A tyrosine on a β-strand sits among valines, loop residues and a pair of helical glutamates at the site considered here. The target is a PPM-type phosphatase domain-containing protein from Streptomycetaceae, and its sequence may represent a single domain.

Target sequence: MGIDLQLHDSRPHWPSRRSTRRPTLVRESHKHGEALAQLIAKLPSNTSGKLWMVDPYNDTVFNEQEAEAALREIPDLLDRCTDDSQAEAVRDLTAFLEDCATTPGSYLVFVGD

Starting 63-residue minibinder: MMSEEERLAREVIRLMKADDEDPLALQWARAEAYRMISDPELKRMLDEATDEYRRRLRERRAA

The predicted pose of the binder on its target:
């Protein structure tokens, strides 16, 4: 079980048939998915937070503005890490958030199970 | 009378409240609308609706 990350440089254009890899995909990460899912699942309810909105069991989509907002939550997420695996997952997530936040029109997809 | 931004925001909020659509399709529609809207109040309304929609999805899965 895990959360994989996908950075898309624009909205994927497909006929909404089935989930398939799209030509808009610029970058993806599968390496830290279990550690990231563990952290996200333990987040307390936060009606104003972006990372709380991520569903480990479904896909979640952030635009560049939401990615920017989520970056402000990263220090708290780092403080919640209990081992090096989780800390590395947060660094990986941070890189994706930064890329999305600085790329207008991009989307960061959290791919859950 | 109603701006294009307001119409877009209200339509997405309506769809999330109705909860009749494919969750992934709604996620993409919401993210696109959020980018197209410049009015901070409309963005806050969309954020509130999204948060409530997400809470409902999590509660259903936890039950």

Every structure, and every gain, loss or lack of change described below, is computed rather than measured.

That tyrosine is target Tyr107. In the starting model, the binder's second helix meets it with Trp28, Ala31, Glu32 and Arg35, while the third helix runs past target Trp52, Met53, Asp55 and Tyr57. Each step modifies the current lead, initially this design, and is compared with it. All replacements are in the binder.

## Step 1: Ala31 and Glu32

Changing alanine 31 to leucine and glutamate 32 to serine leaves predicted affinity about the same. Leucine rests against target Tyr107 as alanine did, whereas serine gives up the hydrogen bond to that tyrosine. Binder Trp28 also loses touch with target Pro12 and Val109. The larger leucine may offset these losses. Neither replacement is kept.

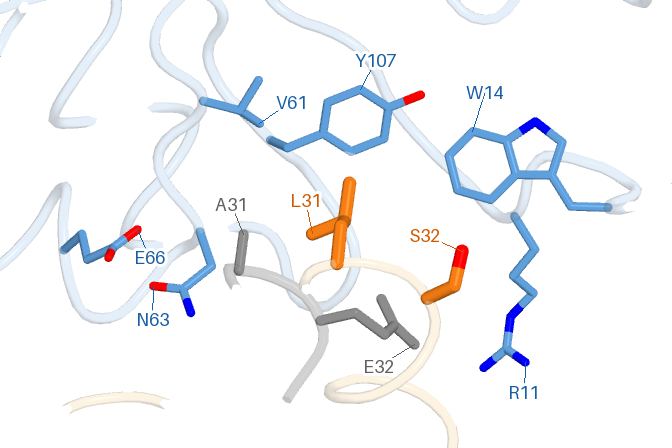
Alanine 31 to leucine and glutamate 32 to serine near target Val61 and Tyr107, with old side chains gray, new ones orange and target residues blue. Only one of the repeated predictions is pictured each time, with dashes for its possible hydrogen bonds; the text follows the consensus of the predictions, so the two can differ.

## Step 2: Ala31 and Arg58

Alanine 31 to histidine, with arginine 58 to leucine, is predicted to weaken binding. In the lead, Ala31 lies against target Tyr107, and Arg58 both contacts target Trp52 and hydrogen-bonds to its backbone. The variant cannot be placed reliably, so any explanation is inference: leucine's side chain cannot donate that bond, and a polar ring may fit poorly beside the tyrosine.

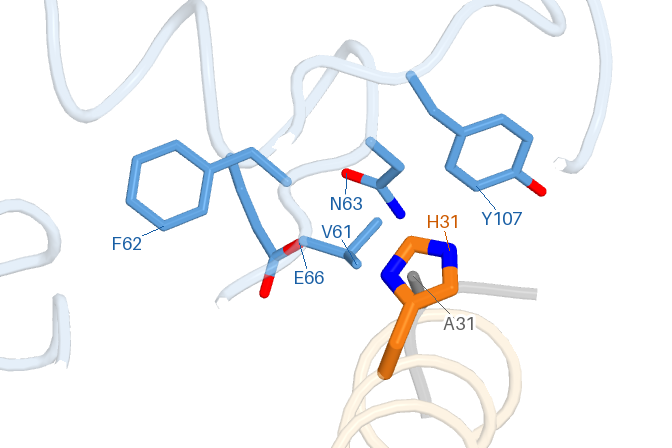
Alanine 31 to histidine, with target Val61, Asn63 and Tyr107.

## Step 3: Glu32 and Tyr34

Predicted affinity decreases on changing glutamate 32 to lysine and tyrosine 34 to lysine. The original glutamate hydrogen-bonds to target Tyr107, and the binder's tyrosine covers target Asn63 and Gln65. No dependable arrangement emerges for the variant. Charged lysine supplies neither a hydrogen-bond acceptor nor a flat ring, so either replacement could be responsible.

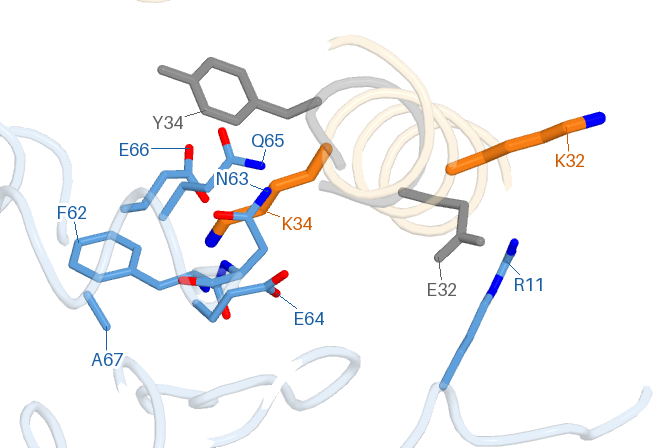
Glutamate 32 to lysine and tyrosine 34 to lysine, overlaid on the earlier pose near target Arg11, Asn63 and Gln65.

## Step 4: Trp28 and Arg61

A variant combining tryptophan 28 to aspartate with arginine 61 to asparagine comes out behind in the prediction. Binder Trp28 spans a largely nonpolar patch of target Pro12, Trp14, Val61, Tyr107 and Val109. Binder Arg61 forms a salt bridge with target Asp55 and leans on Tyr57. The new contacts are uncertain, but placing a carboxylate on that patch and removing an ion pair are both plausible costs.

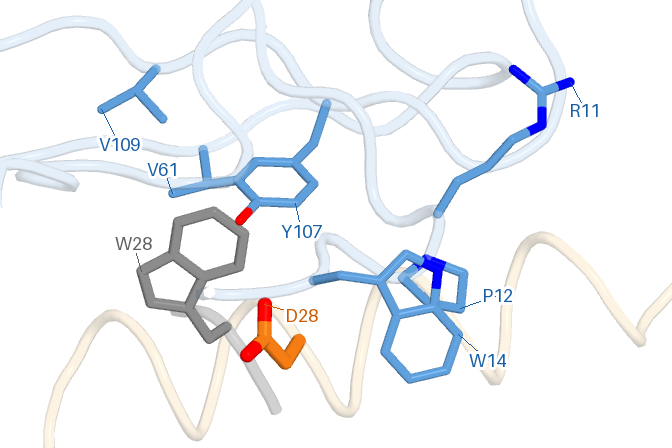
Tryptophan 28 to aspartate among target Pro12, Trp14, Val61, Tyr107 and Val109.

## Step 5: Tyr34 and Lys43

Tyrosine 34 to glutamine and lysine 43 to leucine together make no appreciable difference to predicted binding. Glutamine trades the ring's packing against target Asn63 and Gln65 for a hydrogen bond to Asn63 and contact with Glu66, apparently an even exchange. On the binder's third helix, Lys43 only grazes target Gln65, and leucine finds no lasting partner. The starting design remains the current lead.

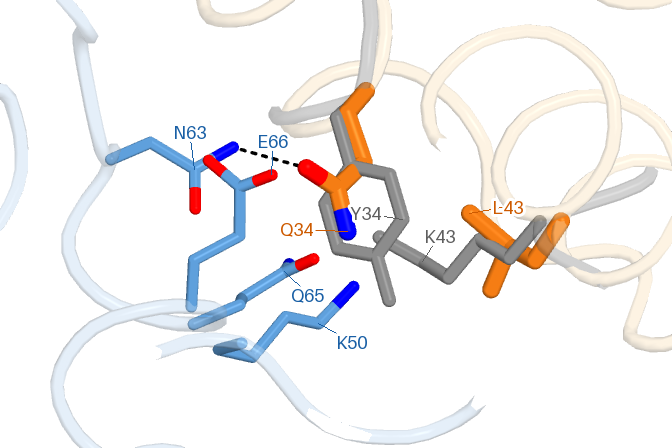
Tyrosine 34 to glutamine and lysine 43 to leucine beside target Asn63, Gln65 and Glu66.

## Step 6: Leu24 and Trp28

With leucine 24 to serine and tryptophan 28 to lysine, the design is predicted to bind more weakly. Binder Leu24 merely brushes target Asp59 and Val61, whereas the tryptophan covers the nonpolar patch. Exchanging that ring for a charged chain seems the likelier cause, although the replacements are not separated and the variant's position is unresolved.

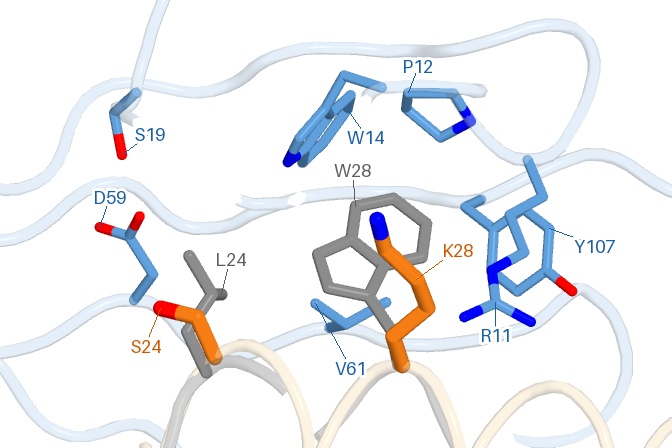
Leucine 24 to serine and tryptophan 28 to lysine, superimposed on the earlier pose with target Trp14, Asp59, Val61 and Tyr107.

## Step 7: Leu24 and Thr50

Leucine 24 to tyrosine, paired with threonine 50 to asparagine, gives a predicted loss. The leucine has only marginal contact with the target and the threonine has none that persists. With no trustworthy model of the variant complex, the contacts do not explain this result.

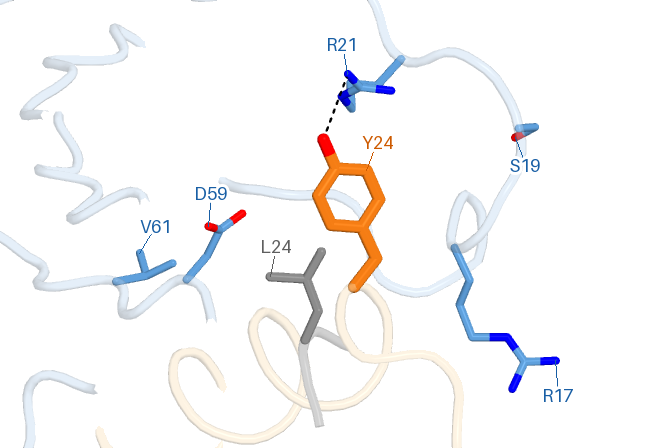
Leucine 24 to tyrosine near target Arg17, Asp59 and Val61.

## Step 8: Trp28

Changing tryptophan 28 to phenylalanine increases predicted affinity. The smaller ring keeps target Pro12, Val61, Tyr107 and Val109, leaves Trp14, and reaches His8 and Arg11 as the binder shifts. Binder Ala31 now meets target Val61, and binder Arg35 settles against target Asn63 and Glu64. In exchange, binder Tyr34 leaves target Asn63, binder Asp51 leaves target Met53, and binder Arg58 loses its backbone hydrogen bond to target Trp52.

This lone replacement accounts for the gain, perhaps because a compact aromatic ring seats the second helix better while still covering the patch. The variant becomes the current lead.

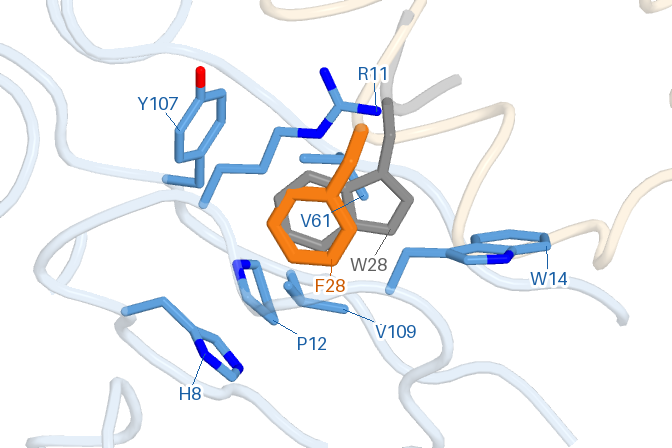
Tryptophan 28 to phenylalanine among target His8, Arg11, Pro12, Trp14, Val61, Tyr107 and Val109.

## Step 9: Asp22

Aspartate 22 to glutamate is essentially neutral in the prediction. The aspartate, in a binder loop, pairs with target Arg17, while glutamate makes no stable contact. This suggests that the salt bridge contributes little, as is common for ion pairs exposed to water. Aspartate is retained.

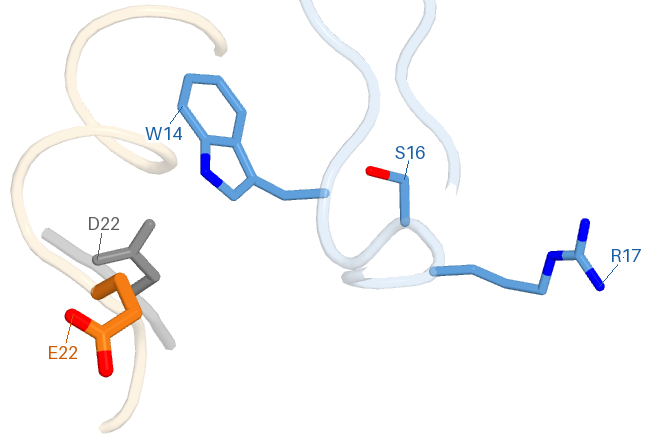
Aspartate 22 to glutamate with target Trp14, Ser16 and Arg17.

## Step 10: Ala29 and Arg35

A large predicted loss follows alanine 29 to tyrosine and arginine 35 to histidine. Binder Arg35 lies along target Asn63, Glu64, Gly105 and Tyr107, forming a salt bridge with Glu64 and a hydrogen bond with Tyr107. Histidine, shorter and mostly uncharged, is unlikely to reproduce that network. Tyrosine might also crowd target Arg11, which alanine only skims. The variant's placement is too uncertain to distinguish these possibilities.

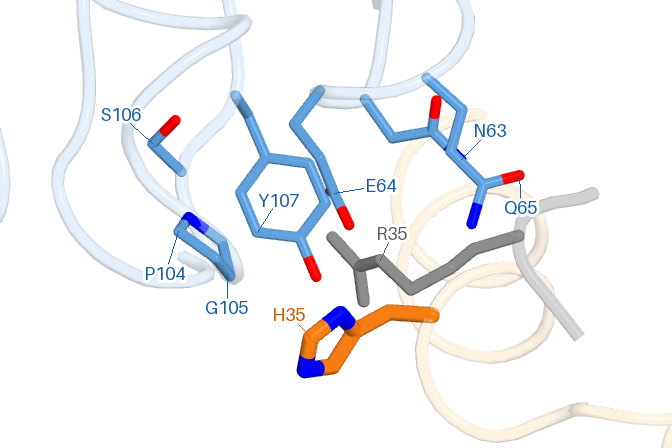
Arginine 35 to histidine beside target Asn63, Glu64, Gly105 and Tyr107.

## Step 11: Ala31 and Arg54

Alanine 31 to leucine, this time with arginine 54 to valine, is predicted to weaken binding greatly. Binder Ala31 sits against target Val61 and Tyr107, with a backbone hydrogen bond to Asn63, and binder Arg54 hydrogen-bonds to the backbone of target Met53. No convincing complex is obtained for the variant. Leucine's tolerance in step 1 points toward valine, which lacks a side-chain donor and suits helices poorly. However, the binder has since shifted and may leave less room for leucine.

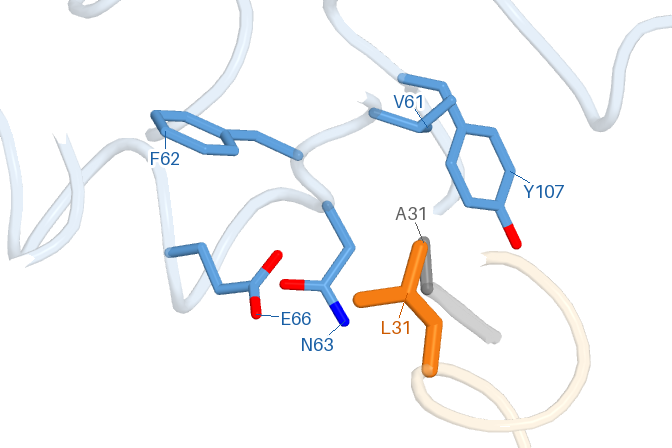
Alanine 31 to leucine against target Val61, Asn63 and Tyr107.

## Step 12: Gln27 and Ala29

Glutamine 27 to tyrosine plus alanine 29 to asparagine comes out far behind in the prediction. The glutamine rests on target Val61, and the alanine lies at the fringe of target Arg11. The new side chains cannot be located with confidence. A bulky ring may not fit, or asparagine, a much poorer helix former than alanine, may unsettle the second helix.

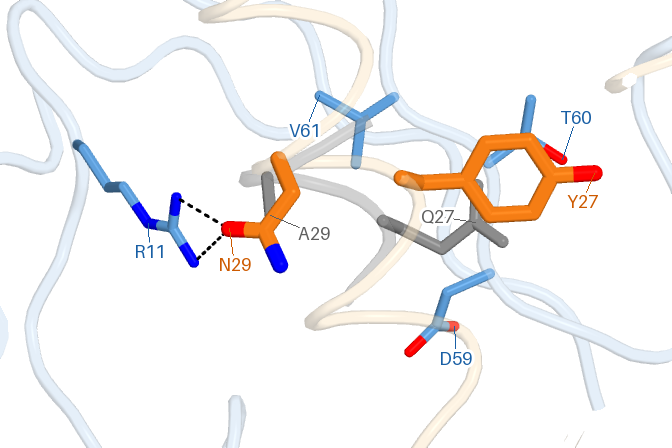
Glutamine 27 to tyrosine and alanine 29 to asparagine near target Arg11 and Val61.

## Step 13: Glu32 and Asp51

With glutamate 32 to aspartate and aspartate 51 to leucine, the design is predicted to bind much more tightly. The shorter acid keeps the salt bridge to target Arg11 and adds packing and a hydrogen bond with target Tyr107. Leucine replaces an acid that had no regular partner and nestles against target Trp52 and Met53, a natural match for a nonpolar side chain. Binder Arg54 also gains contact with target Asp55, while binder Phe28 and Ala31 lose target His8 and Val61, respectively.

Either replacement could supply much of the gain. Both enter the current lead.

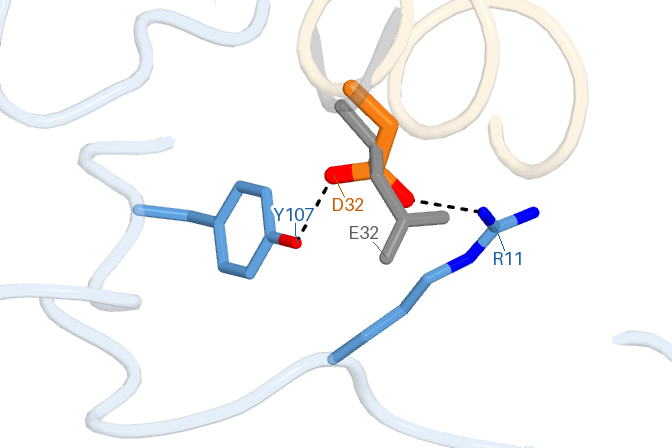
Glutamate 32 to aspartate with target Arg11 and Tyr107.

## Step 14: Met1 and Leu24

Methionine 1 to serine and leucine 24 to threonine yield a predicted gain. Threonine preserves leucine's packing against target Trp14 and Asp59 and adds a hydrogen bond to Asp59, its methyl and hydroxyl groups suiting this mixed surface. Neither residue at position 1 engages the target, making threonine the likelier contributor, though it is not tested alone. Both replacements are carried forward.

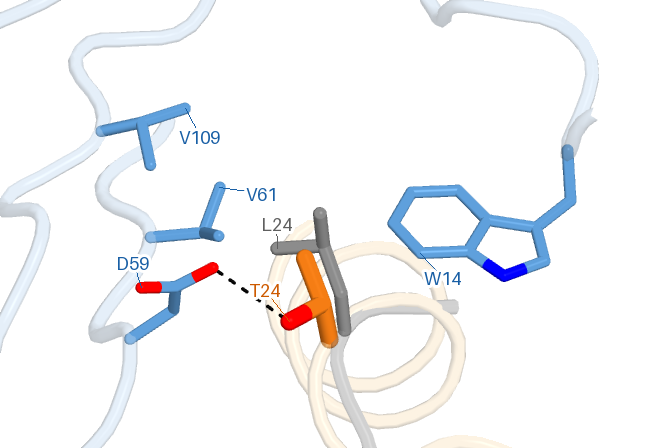
Leucine 24 to threonine beside target Trp14 and Asp59.

## Step 15: Thr24 and Arg35

Changing threonine 24 to lysine and arginine 35 to glutamine decreases predicted affinity. Lysine still touches target Trp14 and Asp59, but loses the hydrogen bond and forms no salt bridge despite its complementary charge. Glutamine contacts target Asn63 and Gln65 and substitutes a hydrogen bond for the salt bridge to Glu64, giving up arginine's bonds to Tyr107 and the Ser106 backbone. Both positions thus lose polar interactions, and both may contribute.

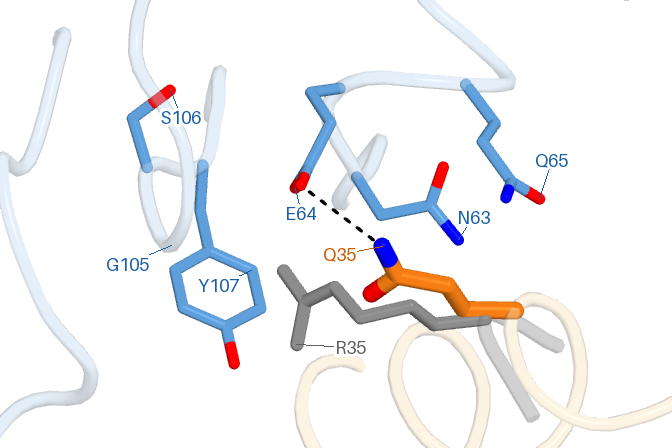
Arginine 35 to glutamine among target Asn63, Glu64, Gln65, Ser106 and Tyr107.

## Step 16: Asp32 and Leu57

Predicted affinity decreases sharply with aspartate 32 to leucine and leucine 57 to phenylalanine. Leucine cannot provide the aspartate's salt bridge to target Arg11 or its hydrogen bond to target Tyr107. On the third helix, phenylalanine may fit less well where binder Leu57 meets target Asn58. Both readings are tentative because the variant has no well-defined binding mode.

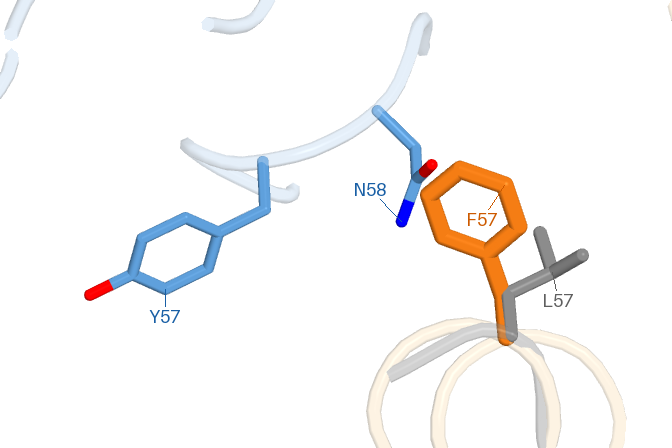
Leucine 57 to phenylalanine, laid over the earlier pose beside target Tyr57 and Asn58.

## Step 17: Thr24 and Arg58

The variant carrying threonine 24 to valine and arginine 58 to valine is predicted to bind far more weakly. Binder Val24 retains threonine's packing but lacks the hydroxyl that bonds to target Asp59. Binder Val58 touches target Trp52, forfeiting arginine's salt bridge with Asp55 and contact with Tyr57.

Elsewhere, binder Phe28 and Leu57 part from target Val109 and Asn58, respectively, and binder Arg54 loses its bond to the target's Met53 backbone. New interactions of binder Gln27 with target Thr60 and the Val61 backbone, and of binder Lys43 with target Gln65, apparently fail to compensate. The current lead stands.

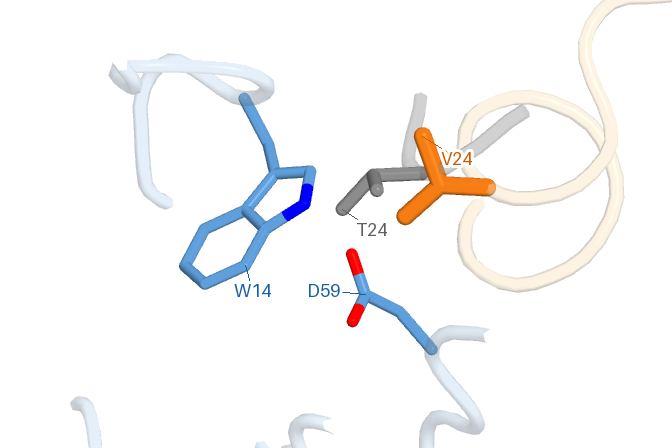
Threonine 24 to valine with target Trp14 and Asp59.

## The resulting design and the site's preferences

The best design overall comes from step 14 and is predicted to bind far more tightly than the starting design, with a confidently modelled interface. It carries Ser1, Thr24, Phe28, Asp32 and Leu51.

Final sequence: SMSEEERLAREVIRLMKADDEDPTALQFARADAYRMISDPELKRMLDEATLEYRRRLRERRAA

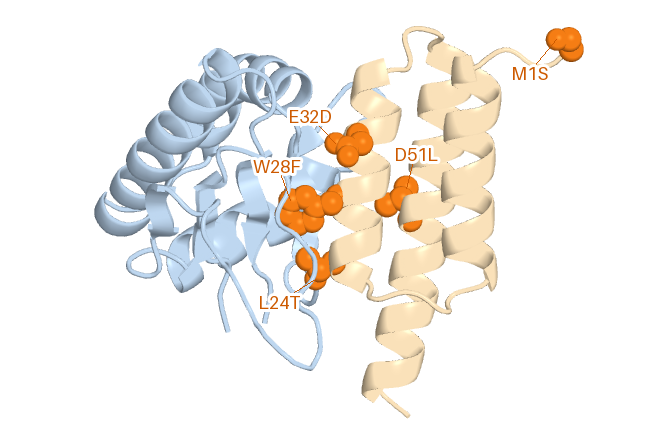
The whole final complex, with the target pale blue, the binder pale orange and side chains that differ from the start as orange spheres.

The predictions favor a second helix that surrounds target Tyr107 with both nonpolar and charged groups. The clearest preference is for phenylalanine over tryptophan at binder position 28, on the patch that includes target Pro12, Val61 and Val109. Paired replacements further suggest a short acid at position 32 for target Arg11 and Tyr107, arginine at 35 for target Glu64 and Tyr107, and threonine at 24 for target Trp14 and Asp59. Alanine is the safer choice at 31. Binder Arg30, never varied, pairs with target Glu66.

On the third helix, the predictions favor leucine at position 51 against target Trp52 and Met53, with arginines at 54 and 58 reaching the target's Met53 backbone and Asp55. Binder positions 22, 34 and 43 tolerate some change. Although each was tried only alongside another replacement, the changes to avoid appear to be a charge at 28, lysine or leucine at 32, larger side chains at 27 and 29, removal of the hydroxyl at 24, and shorter substitutes for the interface arginines.